Q: The target is a DivIVA domain-containing protein from Streptosporangiaceae: MRDRHLVDDVNEPASRYAFDVVMRGYDRHLVHDLLQRVEKTLTGTANELERITPDAIRMAKLKVAFRGYHRSQVDAALLDCVRRLEKA

The starting binder is a nanobody, numbered sequentially along its chain: QVQLQESGGGLVQPGGSLRLSCAASGSTSSIIRMGWYRQDPGKGRELVALIYDFGEIKYAGSVKGRFTISRDNAKNTVYLEMSSLKPEDTAVYYCNAVSVDDDGRKYSFWGQGTQVTVSS

In silico complex, binder last:
């Protein structure tokens, strides 16, 4: 049975994106942090440390973990994040 | 659990250079970012430079063009190359690391600090 990794705070809204956990996928903690920064940037709640740009996402080199998020699913989500940030 | 060991501080003349090092040990695979902060007596800690595991770098405006942060992933060590040092750069410099646990909670870890003094 595939594991689905949930967002880390049970009191937060459900994540816009969901990913399968697979062998040799992207590091789940890095993906989660990056997506959280995108959402904070879009809602205007990011501080200077948290703010992220489309170029930072395009240049990100996410490490691969033994168990991580499905790479093509994450890549699609990150492309969507870039488009959302550019429309903002 | 992450332990941070800073080194490289000291006394230097204005215009001089120093290189700070911060070696991380313990549960280093969960670290998502590392950086340097500095603190004047009686003030809060101020961000100097930050490096994310995926490669993004941020600098305080006051140090852009003079300081360079870098990371040696094999050694879990972050460096701060400081050049064109000014008296106002005098401070205790602290290494910081942020990790994420299995529950997705973030934790901040600090080194003991290293003194940088820029004095004529």
């Amino acid at each position: 049975m595939r594991d689905r990794h949930l967002v880390d705070d049970v009191n937060e809204p459900a994540s816009r994106y969901a990913f399968d956990v697979v062998m040799r996928g992207y590091d789940r903690h890095l993906v989660h942090d990056l997506l959280q920064r995108v959402e904070k940037t879009l809602t205007g709640t990011a501080n200077e440390l948290e703010r992220i740009t489309p170029d930072a996402i395009r240049m990100a080199k996410l490490k691969v973990a033994f168990r991580g998020y499905h790479r093509s699913q994450v890549d699609a989500a990150l492309l969507d994040c870039v488009r959302r940030l550019e429309k903002a | 659990q992450v332990q941070l060991q800073e080194s490289g501080g000291g006394l230097v003349q204005p215009g001089g250079s120093l290189r700070l090092s911060c070696a991380a040990s313990g549960s280093t695979s969960s670290i998502i970012r590392m950086g340097w902060y500095r603190q004047d007596p009686g003030k809060g800690r101020e961000l100097v430079a930050l490096i994310y595991d995926f490669g993004e770098i941020k600098y305080a405006g006051s140090v852009k063009g003079r300081f360079t942060i870098s990371r040696d992933n094999a050694k879990n060590t972050v460096y701060l190359e400081m050049s064109s040092l000014k008296p106002e750069d005098t401070a205790v410099y602290y290494c910081n690391a942020v990790s994420v646990d299995d529950d997705g909670r973030k934790y901040s870890f600090w080194g003991q600090g290293t003194q940088v003094t820029v004095s004529s």

A: All structures and outcomes here are computed, so verdicts reflect predicted interfaces rather than measured affinities.

Q: The first round puts D53N in the binder. Is it worth it?

A: Probably not; binding is predicted to fall. The substitution removes a negative charge from CDR2 while keeping a similar shape. Neither version has a reliable placement on the target, so contacts cannot explain the drop. The starting design remains the template, the best so far, on which the next round builds.

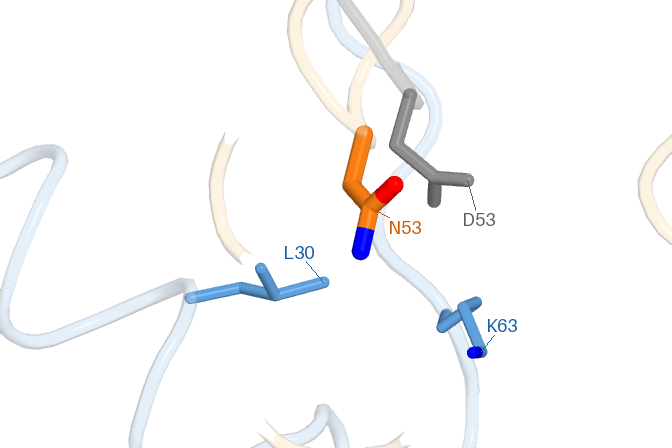
D53N is shown near target L30 and K63, with the old side chain gray, the new one orange and target residues blue. These views use one predicted model apiece and draw its polar contacts as dashes; some don't hold up in repeat predictions, and the text doesn't count them.

Q: Are S29Y, Y52G and D53G together an improvement or a regression?

A: A predicted regression. CDR1 gains an aromatic ring, while CDR2 loses two side chains. The binding mode stays uncertain, and no one substitution can be blamed.

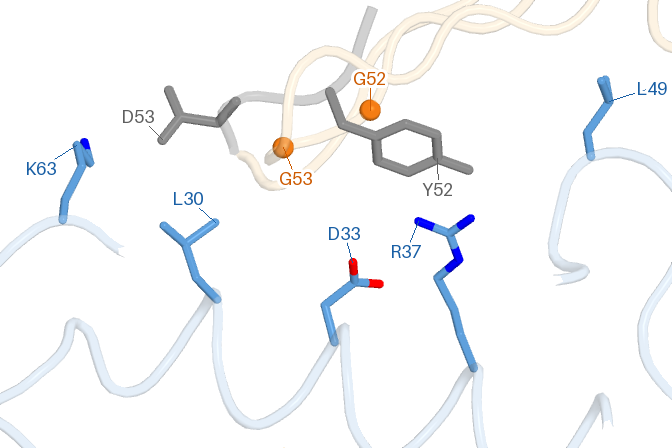
Y52G and D53G are shown with target L30, D33, R37, L49 and K63.

Q: Does D102W make a stronger binder than the template, or a weaker one?

A: A weaker one, by prediction. A small acid in CDR3 becomes a bulky aromatic, but there are no dependable contacts, before or after, to say why that hurts.

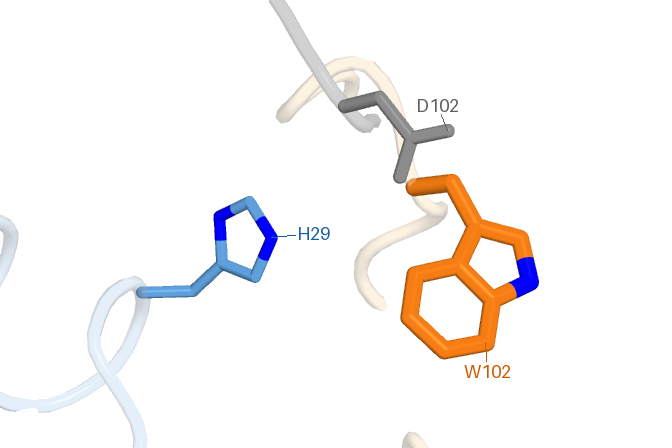
D102W is shown with target H29.

Q: Is combining L50Y, F54N and E56Q bad news for binding?

A: Yes, predicted binding suffers. CDR2 gains a ring at position 50, trades one for an amide at 54 and loses a charge at 56. With the placement still unresolved, the cause is unclear.

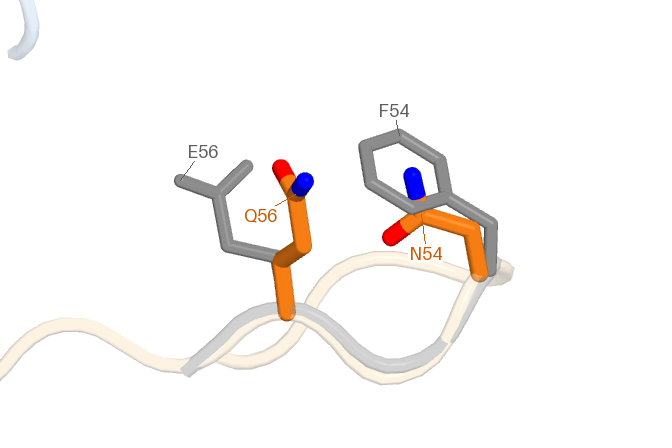
F54N and E56Q are shown with the old binder laid onto the new pose and no target residue close enough to draw.

Q: Is binding lost with F54L and V100L?

A: Yes, it is expected to decline. Position 54 in CDR2 and position 100 in CDR3 both stay hydrophobic but change shape. Again, no trustworthy interface emerges to explain it.

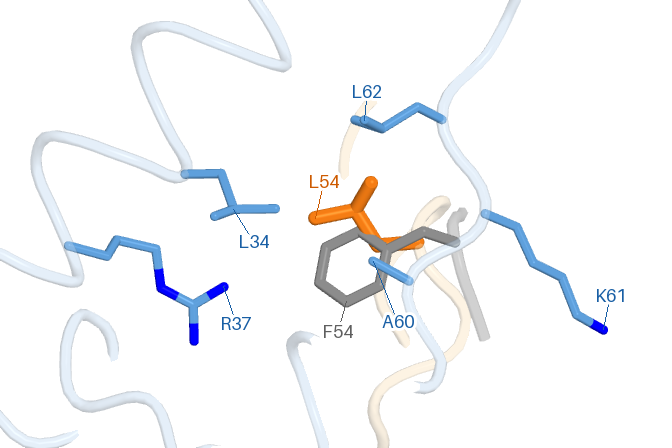
F54L is shown with target L34, R37, A60, K61 and L62.

Q: What about D103Y? Is that worth making?

A: Not for binding; no real change is expected. Exchanging this CDR3 acid for tyrosine leaves the docking uncertain, and the starting design is still the template.

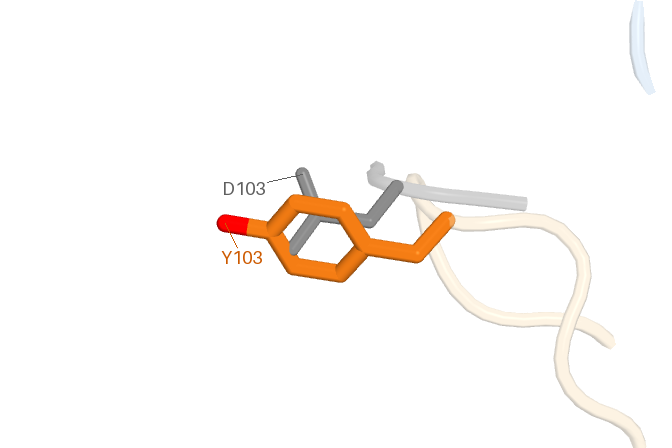
D103Y is shown with no target residue near enough to draw.

Q: In terms of binding, is V100P an improvement or a regression?

A: A large predicted improvement. The binder now has a well-defined pose, with its P100 resting against target H29. Proline restricts the backbone, so it may hold CDR3 in a shape that fits the target while offering its ring to the histidine. Leucine here, alongside F54L, brings no such benefit, which hints that hydrophobicity alone is not enough. V100P enters the template.

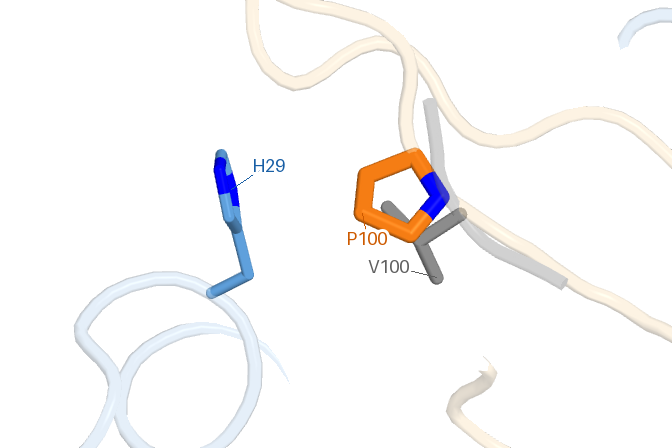
V100P is shown with target H29.

Q: Which better describes the Y52F variant, stronger or weaker?

A: Neither; it is predicted to bind about equally well. Binder Y52 lies against target R37 and hydrogen-bonds to the backbone of target L49. Phenylalanine, lacking the hydroxyl, loses that bond but keeps the packing, suggesting that the ring does most of the work. The template keeps Y52.

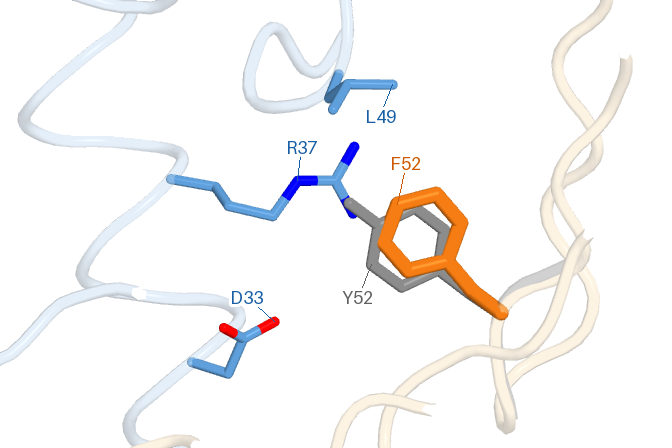
Y52F is shown with target D33, R37 and L49.

Q: Are D53G, F54G and S108V bad news for binding?

A: No, good news: predicted binding rises. In CDR2, D53 gives up packing against target L30 and a salt bridge with target K63, and the glycine only grazes L30 and K61. Removing the F54 ring loses packing with target L34, A60 and K61, though the backbone hydrogen bond to K61 survives. In CDR3, V108 keeps serine's backbone bond to target H5 and adds nonpolar contact with target V7.

The glycines may let CDR2 settle with less strain, and valine may suit the strand-like pairing, but their contributions are not separated. All three join the template.

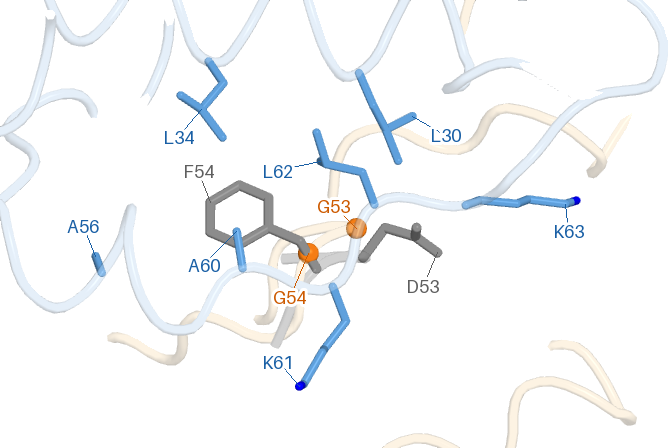
F54G and D53G are shown with target L30, L34, A56, A60, K61, L62 and K63.

Q: Is binding lost with Y52D, G53Y and Y107R?

A: Yes, it declines sharply in the prediction, and the binder can no longer be placed reliably. In the template, Y52 meets target R37 and L49, G53 skims target L30 and K61, and Y107 lies across target R4, H5 and L6. Replacing both rings with charges plausibly costs packing, while tyrosine at 53 could crowd the loop and arginine at 107 could repel R4. None is kept.

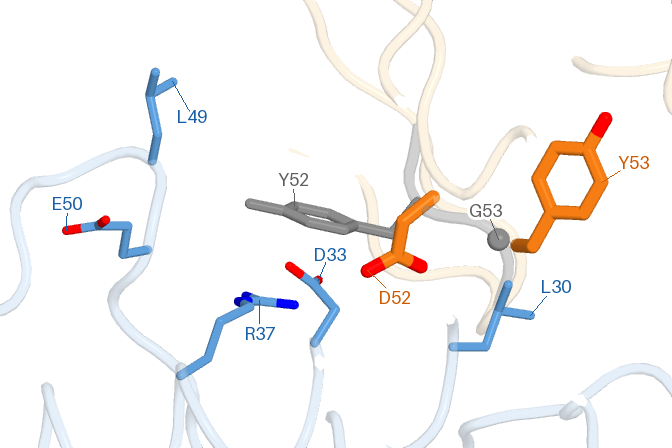
Y52D and G53Y are laid onto the earlier design's pose, with target L30, D33, R37, L49 and E50.

Q: Is the pair S29D and E56Q worth it?

A: Probably not; binding is predicted to fall steeply, and the pose becomes uncertain. The template's S29, in CDR1, makes a backbone hydrogen bond to target K63. Its E56 forms a salt bridge with target R37 and touches target A56. Glutamine lacks the charge for that bridge, a plausible cause, although this round alone cannot separate the two substitutions.

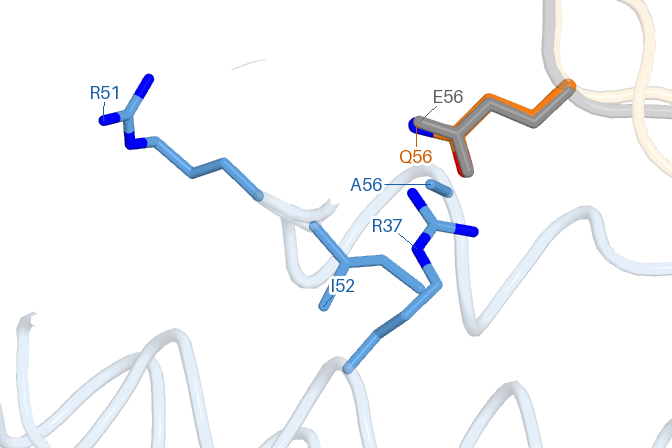
E56Q is laid onto the earlier design's pose, with target R37, R51, I52 and A56.

Q: Do G54F, D101T and V108S amount to an improvement or a regression?

A: A large predicted regression. The restored F54 ring contacts target L34 and A60, and the backbone bond to K61 persists. In CDR3, however, D101's salt bridge with target R4 dwindles to a glancing touch from threonine, and S108 keeps the bond to target H5 but loses the V7 contact. Whatever the ring adds apparently fails to offset those losses, so the template stands.

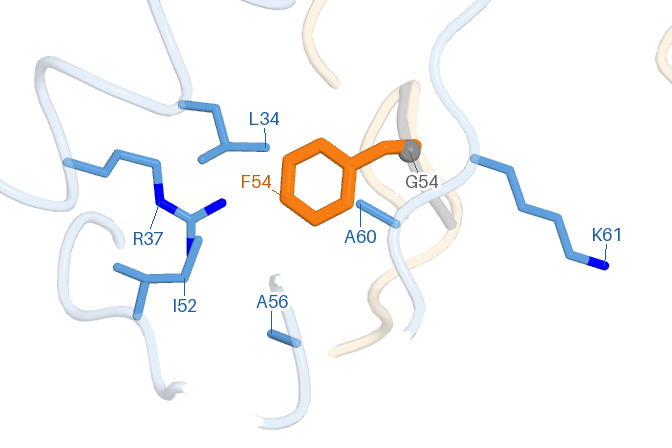
G54F is shown with target L34, R37, I52, A56, A60 and K61.

Q: Does S29D with Y52F give a stronger binder or a weaker one?

A: A stronger one, as modelled, and both enter the template. D29 retains the backbone bond to target K63, and F52 stays against target R37 while dropping the bond to L49. Elsewhere, binder D101 gains packing against target R4.

An acid near K63 may be electrostatically helpful, but no salt bridge appears there, and the contacts do not fully explain the gain. Y52F alone is neutral on an earlier template, which does not settle the credit here. Since S29D is tolerated in this pair, E56Q becomes the likelier cause of the drop when those two are combined.

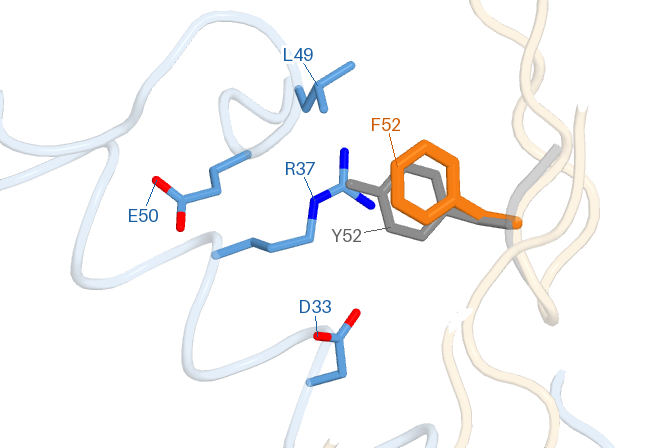
Y52F is shown with target D33, R37, L49 and E50.

Q: Is I32A with P100T bad news for binding?

A: Yes, predicted binding suffers badly. I32 in CDR1 nestles against target H29, L30 and D33, whereas alanine reaches only D33. T100 replaces proline's packing on H29 with hydrogen bonds.

The pose also shifts. Binder R33 gains a salt bridge to target D33, and binder D102 gains one to target R28 plus a backbone bond to H32. Meanwhile, binder D29, S30 and E56 lose their respective contacts with target K63, D27 and A56. The new polar contacts seem a poor exchange for a snug fit on this helix, and the template is unchanged.

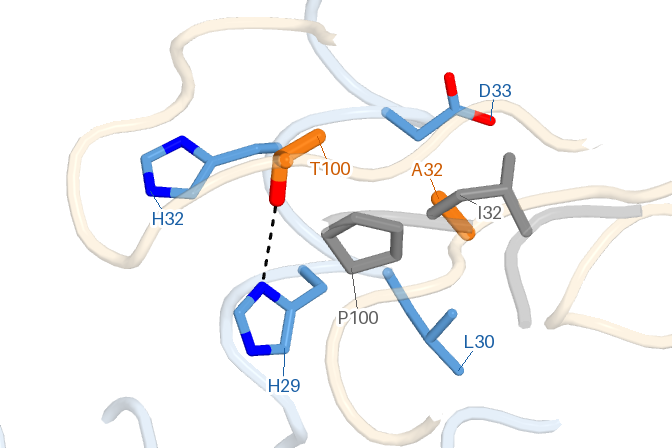
I32A and P100T are shown with target H29, L30, H32 and D33.

Q: Is binding lost with K58V and D101N?

A: Yes, a severe decline is predicted, with no dependable pose left. Despite sitting near the like charge of target R37, binder K58 hydrogen-bonds to the backbone of target E48, L49 and R51, which valine's side chain cannot do. D101 packs against target R4 and pairs with its charge, and neutral asparagine cannot form that salt bridge. Either loss could be responsible.

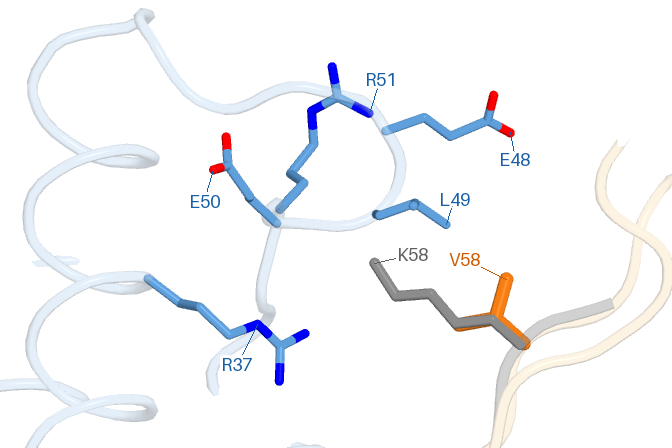
K58V is laid onto the earlier design's pose, with target R37, E48, L49, E50 and R51.

Q: Are G53L and R105N worth making?

A: Probably not; binding is predicted to fall a long way. Leucine, like glycine, only brushes target L30 and K61. In CDR3, R105 leans on target L6, while the shorter asparagine finds no lasting contact. Binder S30 and K58 also lose their bonds to target D27 and L49, respectively, and binder V98 loses its packing with target V7. The disturbance seems to spread across the interface, though its source is not isolated.

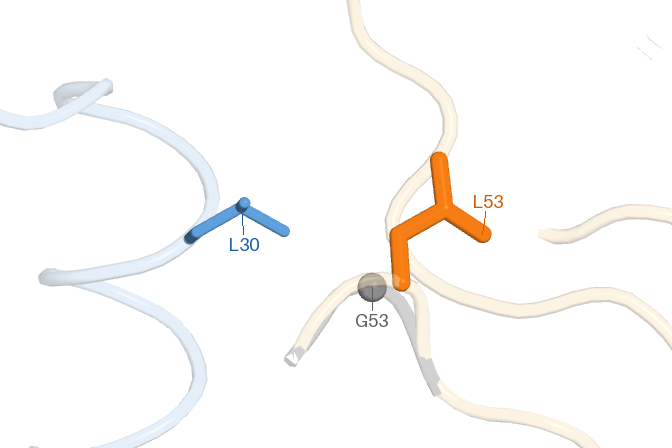
G53L is shown with target L30.

Q: Is S30Y an improvement or a regression over the template?

A: A large regression in predicted binding. Serine in CDR1 hydrogen-bonds to target D27 and sits against target H29; tyrosine keeps only the H29 contact. Binder K58 also loses its bond to target L49, and binder D101 its packing with target R4. This spot probably needs a hydroxyl close to the backbone, and tyrosine carries its own too far out.

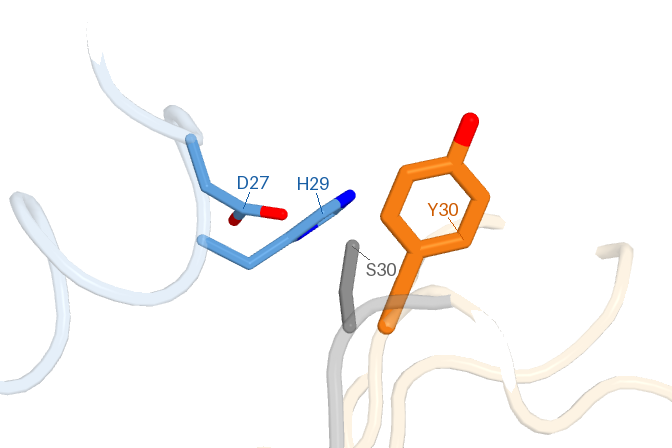
S30Y is shown with target D27 and H29.

Q: Which design comes out best overall?

A: The template carrying S29D, Y52F, D53G, F54G, V100P and S108V. It has a confidently modelled interface and is predicted to bind far better than the start.

Its sequence is: QVQLQESGGGLVQPGGSLRLSCAASGSTDSIIRMGWYRQDPGKGRELVALIFGGGEIKYAGSVKGRFTISRDNAKNTVYLEMSSLKPEDTAVYYCNAVSPDDDGRKYVFWGQGTQVTVSS

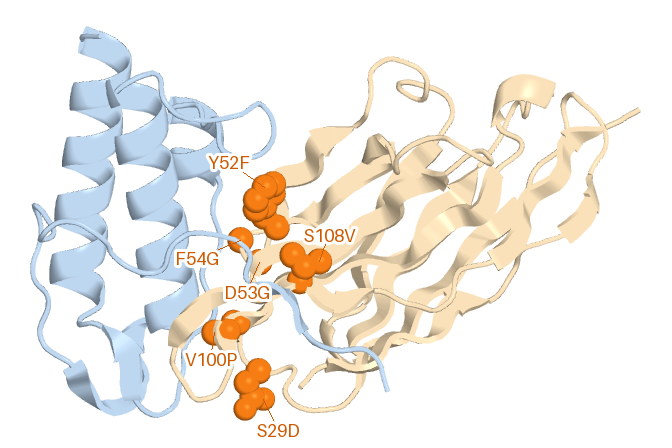
The whole final complex is shown with the target pale blue, the binder pale orange and side chains that differ from the start as orange spheres.

Q: What does this target want from a binder?

A: The predictions favor a compact fit around target H29 and L30. Binder P100 and a small hydrogen-bonding S30 have the clearest support, each from a single substitution, with hydrophobic I32 packing alongside.

Along target R4 to V7, they favor CDR3 backbone pairing through K106 and V108, packing from V98, R105, Y107 and F109, and an acid at 101 facing R4. Binder K106 also reaches target D33 and Q36.

In CDR2, they favor an aromatic ring at 52 and an acid at 56 against target R37, glycines at 53 and 54 near target K61, and lysine at 58 for the backbone of the target's E48 to R51 loop. Binder L47 and L50 add hydrophobic contact with target L49.

They disfavor bulk at binder positions 30 and 53, trimming I32, and removing the charges at 56, 58 and 101, although all but the S30 evidence comes from combined substitutions. Gaining a contact is no assurance of better predicted binding when these anchors are disturbed.